The starting design is a 117-residue nanobody directed at a BolA-like protein from Legionellales.

Target sequence: MLKNEEIEQQFKAIDDVFYVKVDGDGYHYQITIVSDIFLNKPKVARQQWVYAQLKELITTGKLHAINMKTWTKEEWGGQHG

Starting sequence: QVQLQESGGGLVEAGGSLRLSCLGSGLTSSNNAMGWFRQAPGKEREFVASINWEKDITNYADSVKGRFTISRDNAKNTVYLQMSSLKPEDTAVYYCAGPGPGPPPVWGQGTQVTVSS

Modelled complex:
């Protein structure tokens, strides 16, 4: 079973990633990524970037059933907590 | 349970300085980001500064770059915002933001900064 911290480490190695949090039960995962790399990108392009980072885990079947939140820093600051 | 408390706001003349503090409790070692945001009357909350907990990478909004410095003291669980060369346009309620139990951030109560001309 893939641990949440292992998924998080994929993104923590990327200097442009401000924040990453993975919540998951081993089958369904919620991945939150905050990065200004998403500026001026539509949701689909942001999701494609995320999938590119996880490509090997997805293609080998270790990771599927992913829900994503992809925010710039400004967008994250506009969220109700 | 994460809780954030801002302090250090007040009234200051233009050109002056203030240091804001954000005391965190309940933070885990897995969080990797803290930030400052501000909201002026009638405006949306805007990004001011951020610090990546693990990498000490700092980022600033263009409007404050060169005047504001974000820093941290891990022993005190505190993040600071040193504000210098303050302008009336910096008048706002300043909020500290950090990791929450879900995707949205946890916010502090805010501290008022008022810069007089």
């Amino acid at each position: 079973m893939l641990k949440n911290e292992e998924i998080e480490q994929q993104f923590k190695a990327i200097d442009d990633v401000f924040y990453v949090k993975v919540d998951g039960d081993g089958y369904h995962y919620q991945i939150t990524i905050v990065s200004d790399i998403f500026l001026n990108k539509p949701k689909v392009a942001r999701q494609q970037w995320v999938y590119a980072q996880l490509k090997e885990l997805i293609t080998t079947g270790k990771l599927h059933a992913i829900n994503m939140k992809t925010w710039t820093k400004e967008e994250w600051g506009g969220q109700h907590g | 349970q994460v809780q954030l408390q801002e302090s250090g706001g007040g009234l200051v003349e233009a050109g002056g300085s203030l240091r804001l503090s954000c005391l965190g409790s309940g933070l885990t070692s897995s969080n990797n980001a803290m930030g400052w945001f501000r909201q002026a009357p009638g405006k949306e909350r805007e990004f001011v500064a951020s610090i990546n907990w693990e990498k000490d990478i700092t980022n600033y909004a263009d409007s404050v770059k060169g005047r504001f410095t974000i820093s941290r003291d891990n022993a005190k669980n505190t993040v600071y915002l040193q504000m210098s060369s303050l302008k009336p346009e910096d008048t706002a309620v300043y909020y500290c933001a950090g990791p929450g139990p879900g995707p949205p951030p946890v916010w502090g109560q805010g501290t008022q900064v008022t810069v007089s001309s």

Numbering is sequential along each chain. All structures are computed, and any gain or loss in binding is a prediction rather than a measurement.

The binder's CDR3 lies against the target's strands and C-terminal end. Its Pro99 packs on target Tyr19, and the backbones of Gly100 and Pro101 hydrogen-bond to target Lys21. Pro103 rests on target Thr32, Lys69 and Trp71, while Pro104 and Pro105 meet target Gly81 and Trp76, respectively. In CDR1 and CDR2, Ala33 and Ser50 cover target Phe18, and Lys55 and Ile57 reach the loop around target Asp15. Framework residues Phe37, Phe47 and Trp107 sit along the target's Lys73 to Gln79 stretch.

## Design 1

Ser30Glu, Met34Tyr and Gly100Asp enter the binder together. Ser30 grazes target Lys12, Met34 grazes target Phe18, and Gly100 bonds through its backbone to target Lys21. The predicted effect is negative, and no reliable pose emerges. The loop may need glycine's conformational freedom at 100, although no change is tested alone.

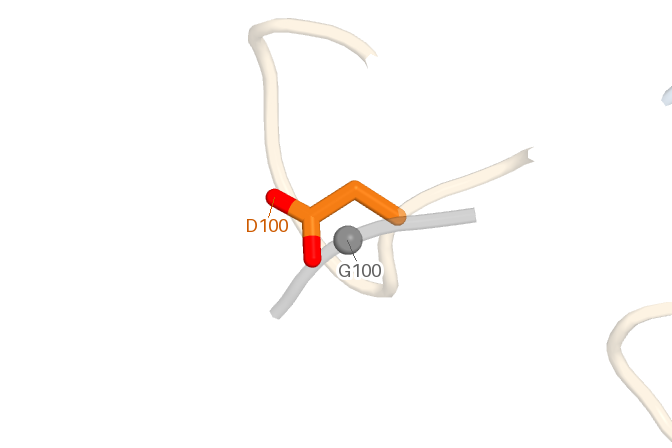
Gly100Asp is shown with no target residue near enough to draw; close-ups color the old side chain gray, the new one orange and target residues blue. These views use one predicted model apiece and draw its polar contacts as dashes; the text counts only contacts that most of the models share.

## Design 2

Ala33Tyr changes a residue resting on target Phe18 and Tyr19. In CDR3, Pro101Gly, Gly102Ser and Pro104Gly alter a backbone bond donor or acceptor to target Lys21, a residue brushing that lysine, and a contact with target Gly81, respectively. The calculation disfavors the set and cannot place it with confidence. Tyrosine may be too bulky beside the target's aromatic rings.

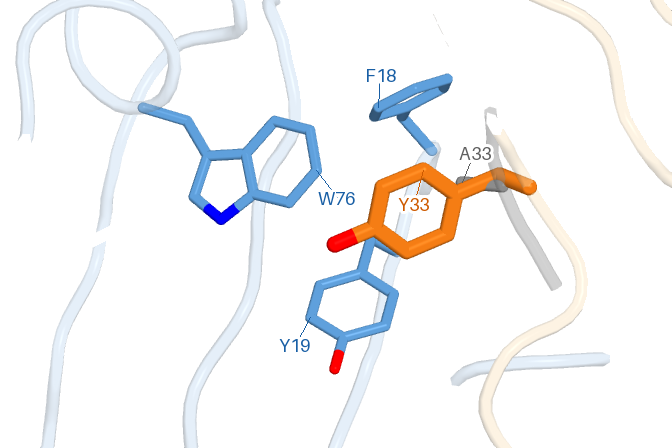
Ala33Tyr, laid onto the parent's pose, appears with target Phe18, Tyr19 and Trp76.

## Design 3

The changes are Ser50Leu, Lys55Tyr, Pro101Ser and Pro103Val. Ser50 packs on target Phe18, while Lys55 pairs with target Asp15 and hydrogen-bonds to the backbone of target Lys12 and Ile14. Pro101 bonds to target Lys21, and Pro103 lies on target Thr32, Lys69 and Trp71. The modelled interface deteriorates, leaving the pose uncertain. Losing both the lysine's amino group and the prolines' rigidity could weaken separate anchors.

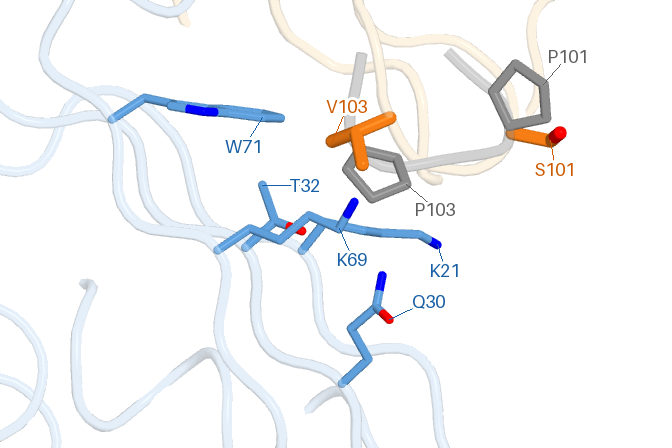
Pro103Val and Pro101Ser are drawn with target Lys21, Thr32, Lys69 and Trp71.

## Design 4

Asn32Ser, Gly98Leu and Pro101Arg replace a residue with no steady contact, one skimming target Trp76, and one bonded to target Lys21. This combination is disfavored by the calculation, with no dependable binding mode. Changing a glycine and a proline may reshape CDR3, and arginine would bring positive charge near the target's lysine.

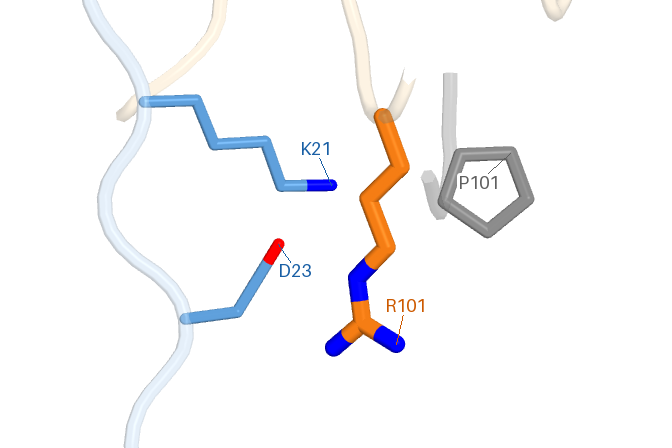
Pro101Arg is overlaid on the parent's pose beside target Lys21 and Asp23.

## Design 5

This design combines Ala33Glu, Asn59Ser and Pro103Ala. Ala33 covers target Phe18 and Tyr19, Asn59 lightly touches target Lys73, and Pro103 lies against target Trp71 and its neighbors. The predicted effect is negative, and the new contacts cannot be trusted. Plausibly, glutamate puts charge against an aromatic patch while alanine gives up the proline ring's packing.

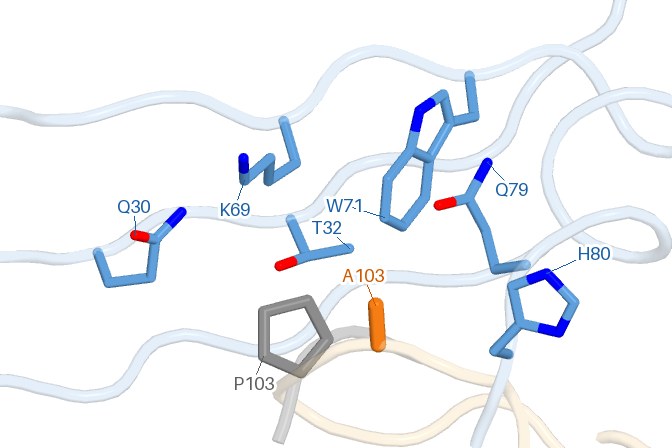
Pro103Ala, placed on the parent's pose, is shown with target Thr32, Lys69 and Trp71.

## Design 6

Gly98Leu, Pro99Asp, Pro101Leu and Pro103Gly all fall in CDR3. The original residues respectively graze target Trp76, pack on Tyr19, bond to Lys21 and cover the Trp71 patch. The modelled interface deteriorates and has no well-defined pose. Removing three prolines probably loosens the loop, besides costing nonpolar contact.

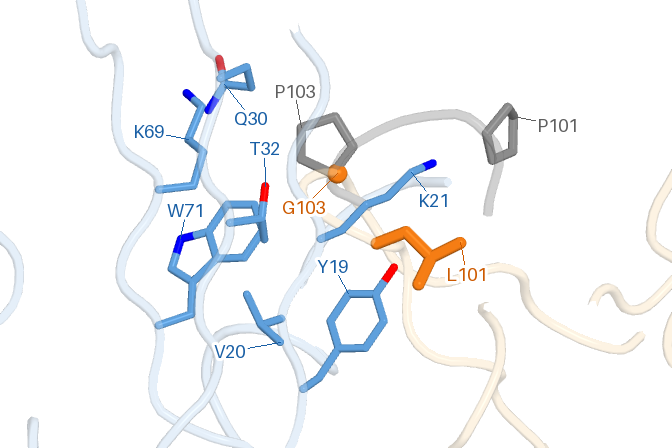
Pro103Gly and Pro101Leu are superimposed on the parent's pose near target Tyr19, Lys21, Thr32 and Trp71.

## Design 7

Ala33Val and Ser50Asp change residues packed on target Phe18, while Gly98Ser and Gly102Pro change glycines at the fringe of target Trp76 and Lys21. The calculation disfavors the result and finds no convincing placement. Branching at 33 or a charge at 50 may fit poorly against the phenyl ring.

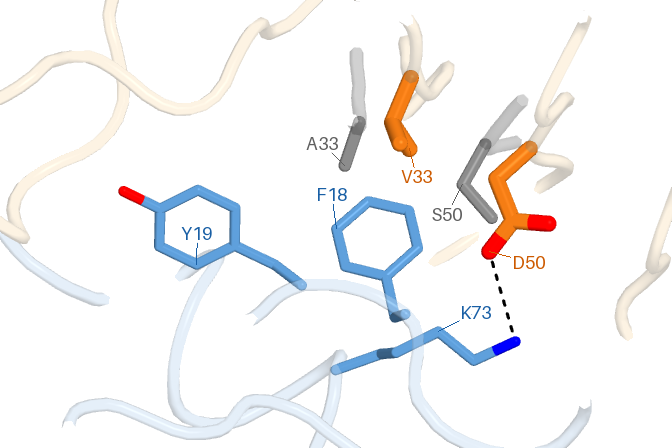
Ser50Asp and Ala33Val appear with target Phe18, Tyr19 and Lys73.

## Design 8

Here the binder receives Asn52Tyr, Lys55Val and Gly100Trp. Asn52 brushes target Val17 and Phe18, Lys55 holds the target's Asp15 loop, and Gly100 bonds to target Lys21. The predicted effect is negative, with the pose unresolved. Valine cannot reproduce the lysine's polar bonds, and the added aromatic rings may crowd the interface.

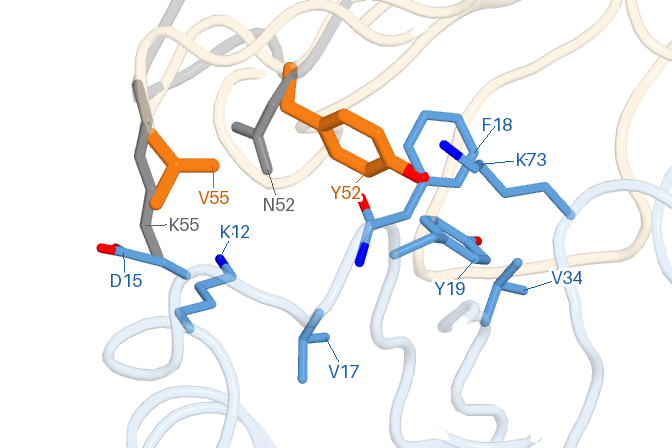
Lys55Val and Asn52Tyr, laid onto the parent's pose, are drawn with target Lys12, Asp15, Val17 and Phe18.

## Design 9

Met34Ser and Ser50Ile alter a slight and a firmer contact with target Phe18, and Lys55Arg alters the link to the target's Asp15 loop. The design is disfavored by the calculation and lacks a reliable pose. Isoleucine may be too large at 50. Arginine keeps the charge at 55, but its flat guanidinium group may suit the backbone oxygens less well.

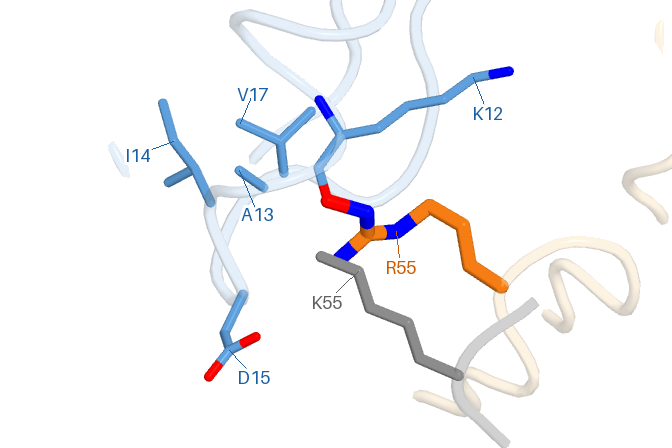
Lys55Arg is shown with target Lys12, Ile14, Asp15 and Val17.

## Design 10

Lys55Gly and Ile57Arg replace the residues that pair with and pack on target Asp15, and Gly102Leu replaces one skimming target Lys21. The modelled interface deteriorates, and its geometry is uncertain. One reading is that a nearby positive charge cannot substitute for Lys55's bonds to the target backbone.

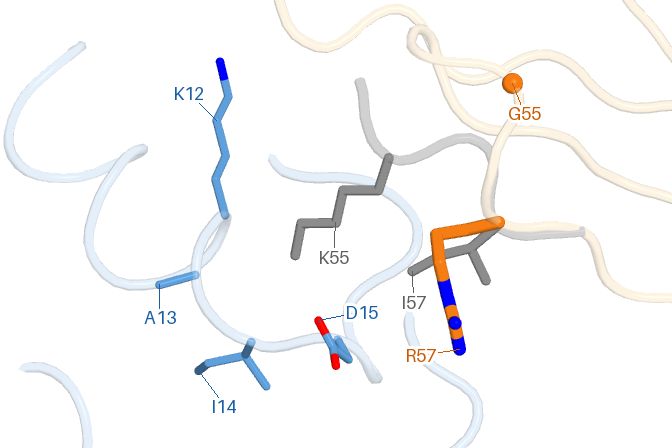
Lys55Gly and Ile57Arg are overlaid on the parent's pose with target Lys12 through Asp15.

## Design 11

Ser30Pro, Asn59Tyr and Pro101Thr affect marginal contacts with target Lys12 and Lys73 and the backbone bond to target Lys21. The predicted effect is negative, without a trustworthy pose. Replacing Pro101 may again disturb the loop's shape, though the other changes could equally be responsible.

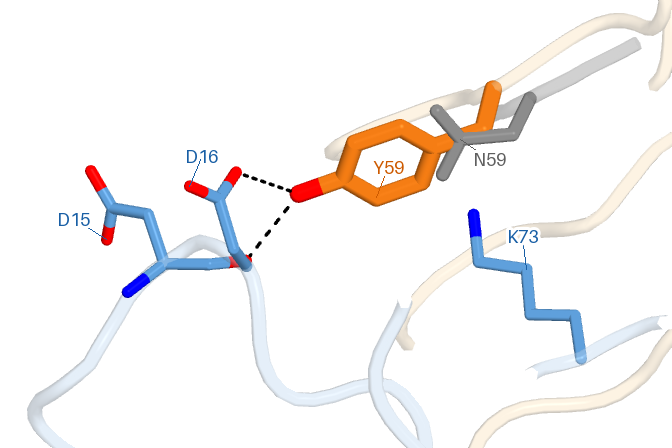
Asn59Tyr appears with target Asp15, Asp16 and Lys73.

## Design 12

The changes are Glu54Asp, Gly100Asp and Gly102Glu. Glu54 grazes target Lys12, while Gly100 bonds to target Lys21 and Gly102 brushes it. The calculation disfavors them and settles on no clear pose. Acids might seem to suit that lysine, but target Asp23 is also close, and the loop loses two flexible residues.

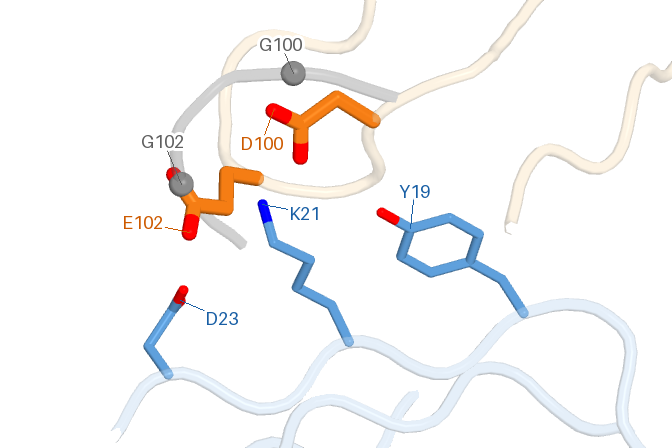
Gly100Asp and Gly102Glu are drawn with target Tyr19, Lys21 and Asp23.

## Design 13

Glu54Asp and Gly102Ala change light contacts with target Lys12 and Lys21, and Pro104Leu changes the residue against target Gly81. The modelled interface deteriorates, and placement is again unreliable. Leucine could crowd the target's tail, or the shorter acid could fall short of target Lys12.

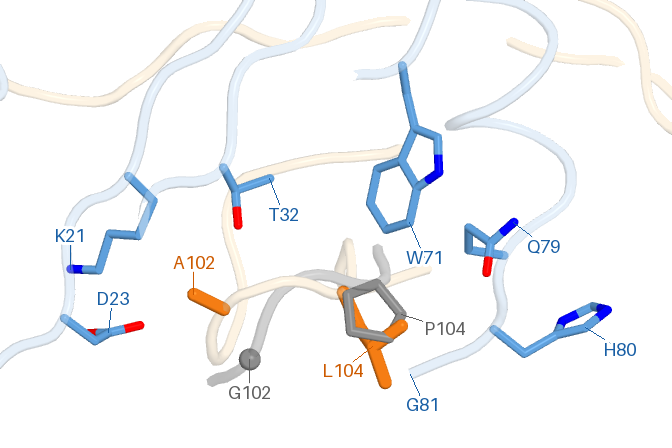
Pro104Leu and Gly102Ala are shown with target Lys21, Trp71, Gln79, His80 and Gly81.

## Design 14

Ala33Pro, Asn59Glu and Pro104Gly are introduced together. Ala33 packs on target Phe18 and Tyr19, Asn59 just reaches target Lys73, and Pro104 rests on target Gly81. The predicted effect is positive, and this becomes the parent sequence.

Pro33 keeps the aromatic packing, Glu59 forms a salt bridge with target Lys73, and Gly104 only skims target Trp71, Trp76 and Gln79. Binder Phe37 now packs on target Trp76, and Lys55 gains a bond to the backbone of target Val17. Meanwhile, Gly100 and Pro101 lose their bonds to target Lys21, and binder Glu46 comes near the like-charged target Glu74. The salt bridge and compact proline ring plausibly outweigh these costs, but neither is isolated. Pro104Gly also appears in the disfavored design 2, so it is no guarantee of a gain.

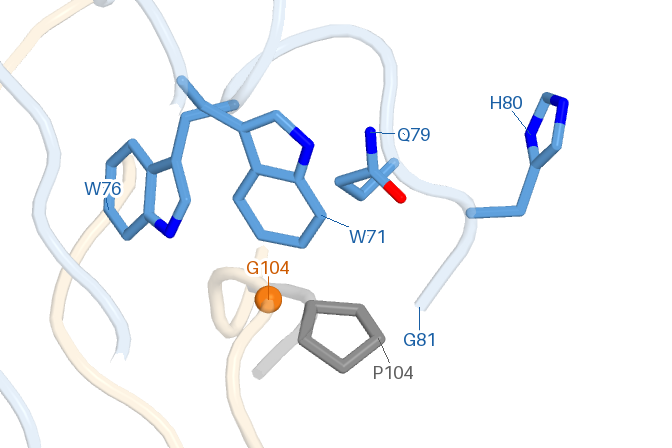
Pro104Gly appears with target Trp71, Trp76, Gln79, His80 and Gly81.

## Design 15

Ser29Glu, Asn31Ser and Met34Val change CDR1 residues with no steady target contact in the current parent. The calculation favors the design, and all three changes are carried forward. The new residues make no steady contact either, though binder Glu46 no longer lies close to target Glu74. Less repulsion may help, but direct contacts do not explain the gain.

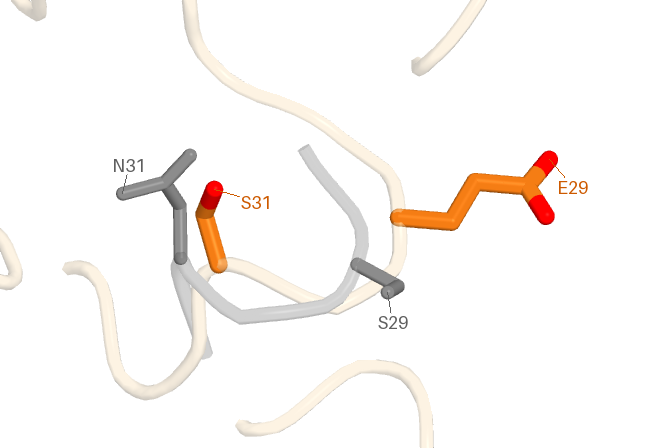
Ser29Glu and Asn31Ser are shown with no target residue close enough to draw.

## Design 16

The changes are Ser50Ala, Trp53Leu, Ile57Lys and Gly102Ser. Ser50 packs on target Phe18, and Trp53 has no steady contact. Ile57 now only grazes target Asp15, and Gly102 brushes target Tyr19 and Lys21. The modelled interface improves, and the changes are retained.

Ala50 stays on target Phe18, and Leu53 remains free of steady contact. Lys57 forms a salt bridge with target Asp15 and a hydrogen bond to its backbone, while Ser102 bonds to the backbone of target Gly81. Binder Glu54 also pairs with target Lys12, and Glu59 packs on target Phe18. The added polar bonds probably contribute. Context may matter, since Gly102Ser accompanies different changes in design 2, and the positive charge at 57 in design 10 comes without Lys55.

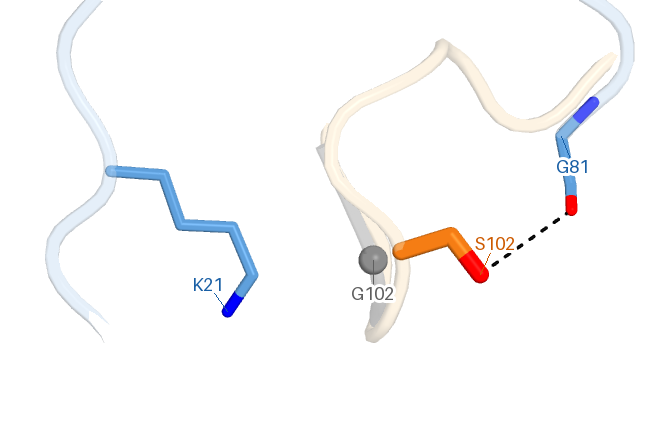
Gly102Ser is drawn with target Lys21 and Gly81.

## What the predictions favor

Design 16, which carries the changes of designs 14 and 15, is the best overall. It is predicted to be far better than the start, with a confidently modelled interface.

Final sequence: QVQLQESGGGLVEAGGSLRLSCLGSGLTESSNPVGWFRQAPGKEREFVAAINLEKDKTEYADSVKGRFTISRDNAKNTVYLQMSSLKPEDTAVYYCAGPGPSPGPVWGQGTQVTVSS

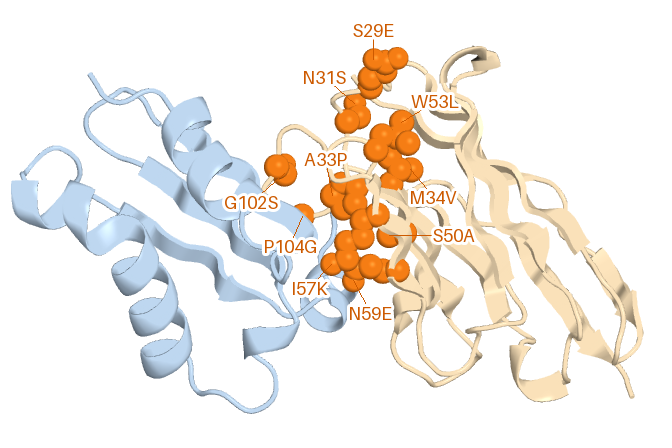
The final complex shows the target in pale blue and the binder in pale orange, with side chains that differ from the start as orange spheres.

Because every change is tested in combination, these preferences are inferences. Against target Phe18 and Tyr19, the predictions favor compact nonpolar residues: Pro33, Ala50 and Pro99. Around that patch they favor complementary charges, with Glu54 facing target Lys12, Lys57 facing target Asp15, and Glu59 facing target Lys73. Lys55 ends up bonding to the backbone of target Lys12, Ile14 and Val17.

In CDR3, the favored arrangement keeps Pro103 on target Thr32, Lys69 and Trp71, and Pro105 on target Trp76 and Gln79. A small polar Ser102 bonds to target Gly81, beside a glycine at binder position 104. Framework Phe37, Phe47 and Trp107 supply aromatic packing along the target's C-terminal helix.

The predictions argue against branched, bulky or acidic side chains at binder positions 33 and 50. They also suggest leaving Lys55, Gly98, Gly100, Pro101 and Pro103 in place, since every design that replaces one of them is disfavored.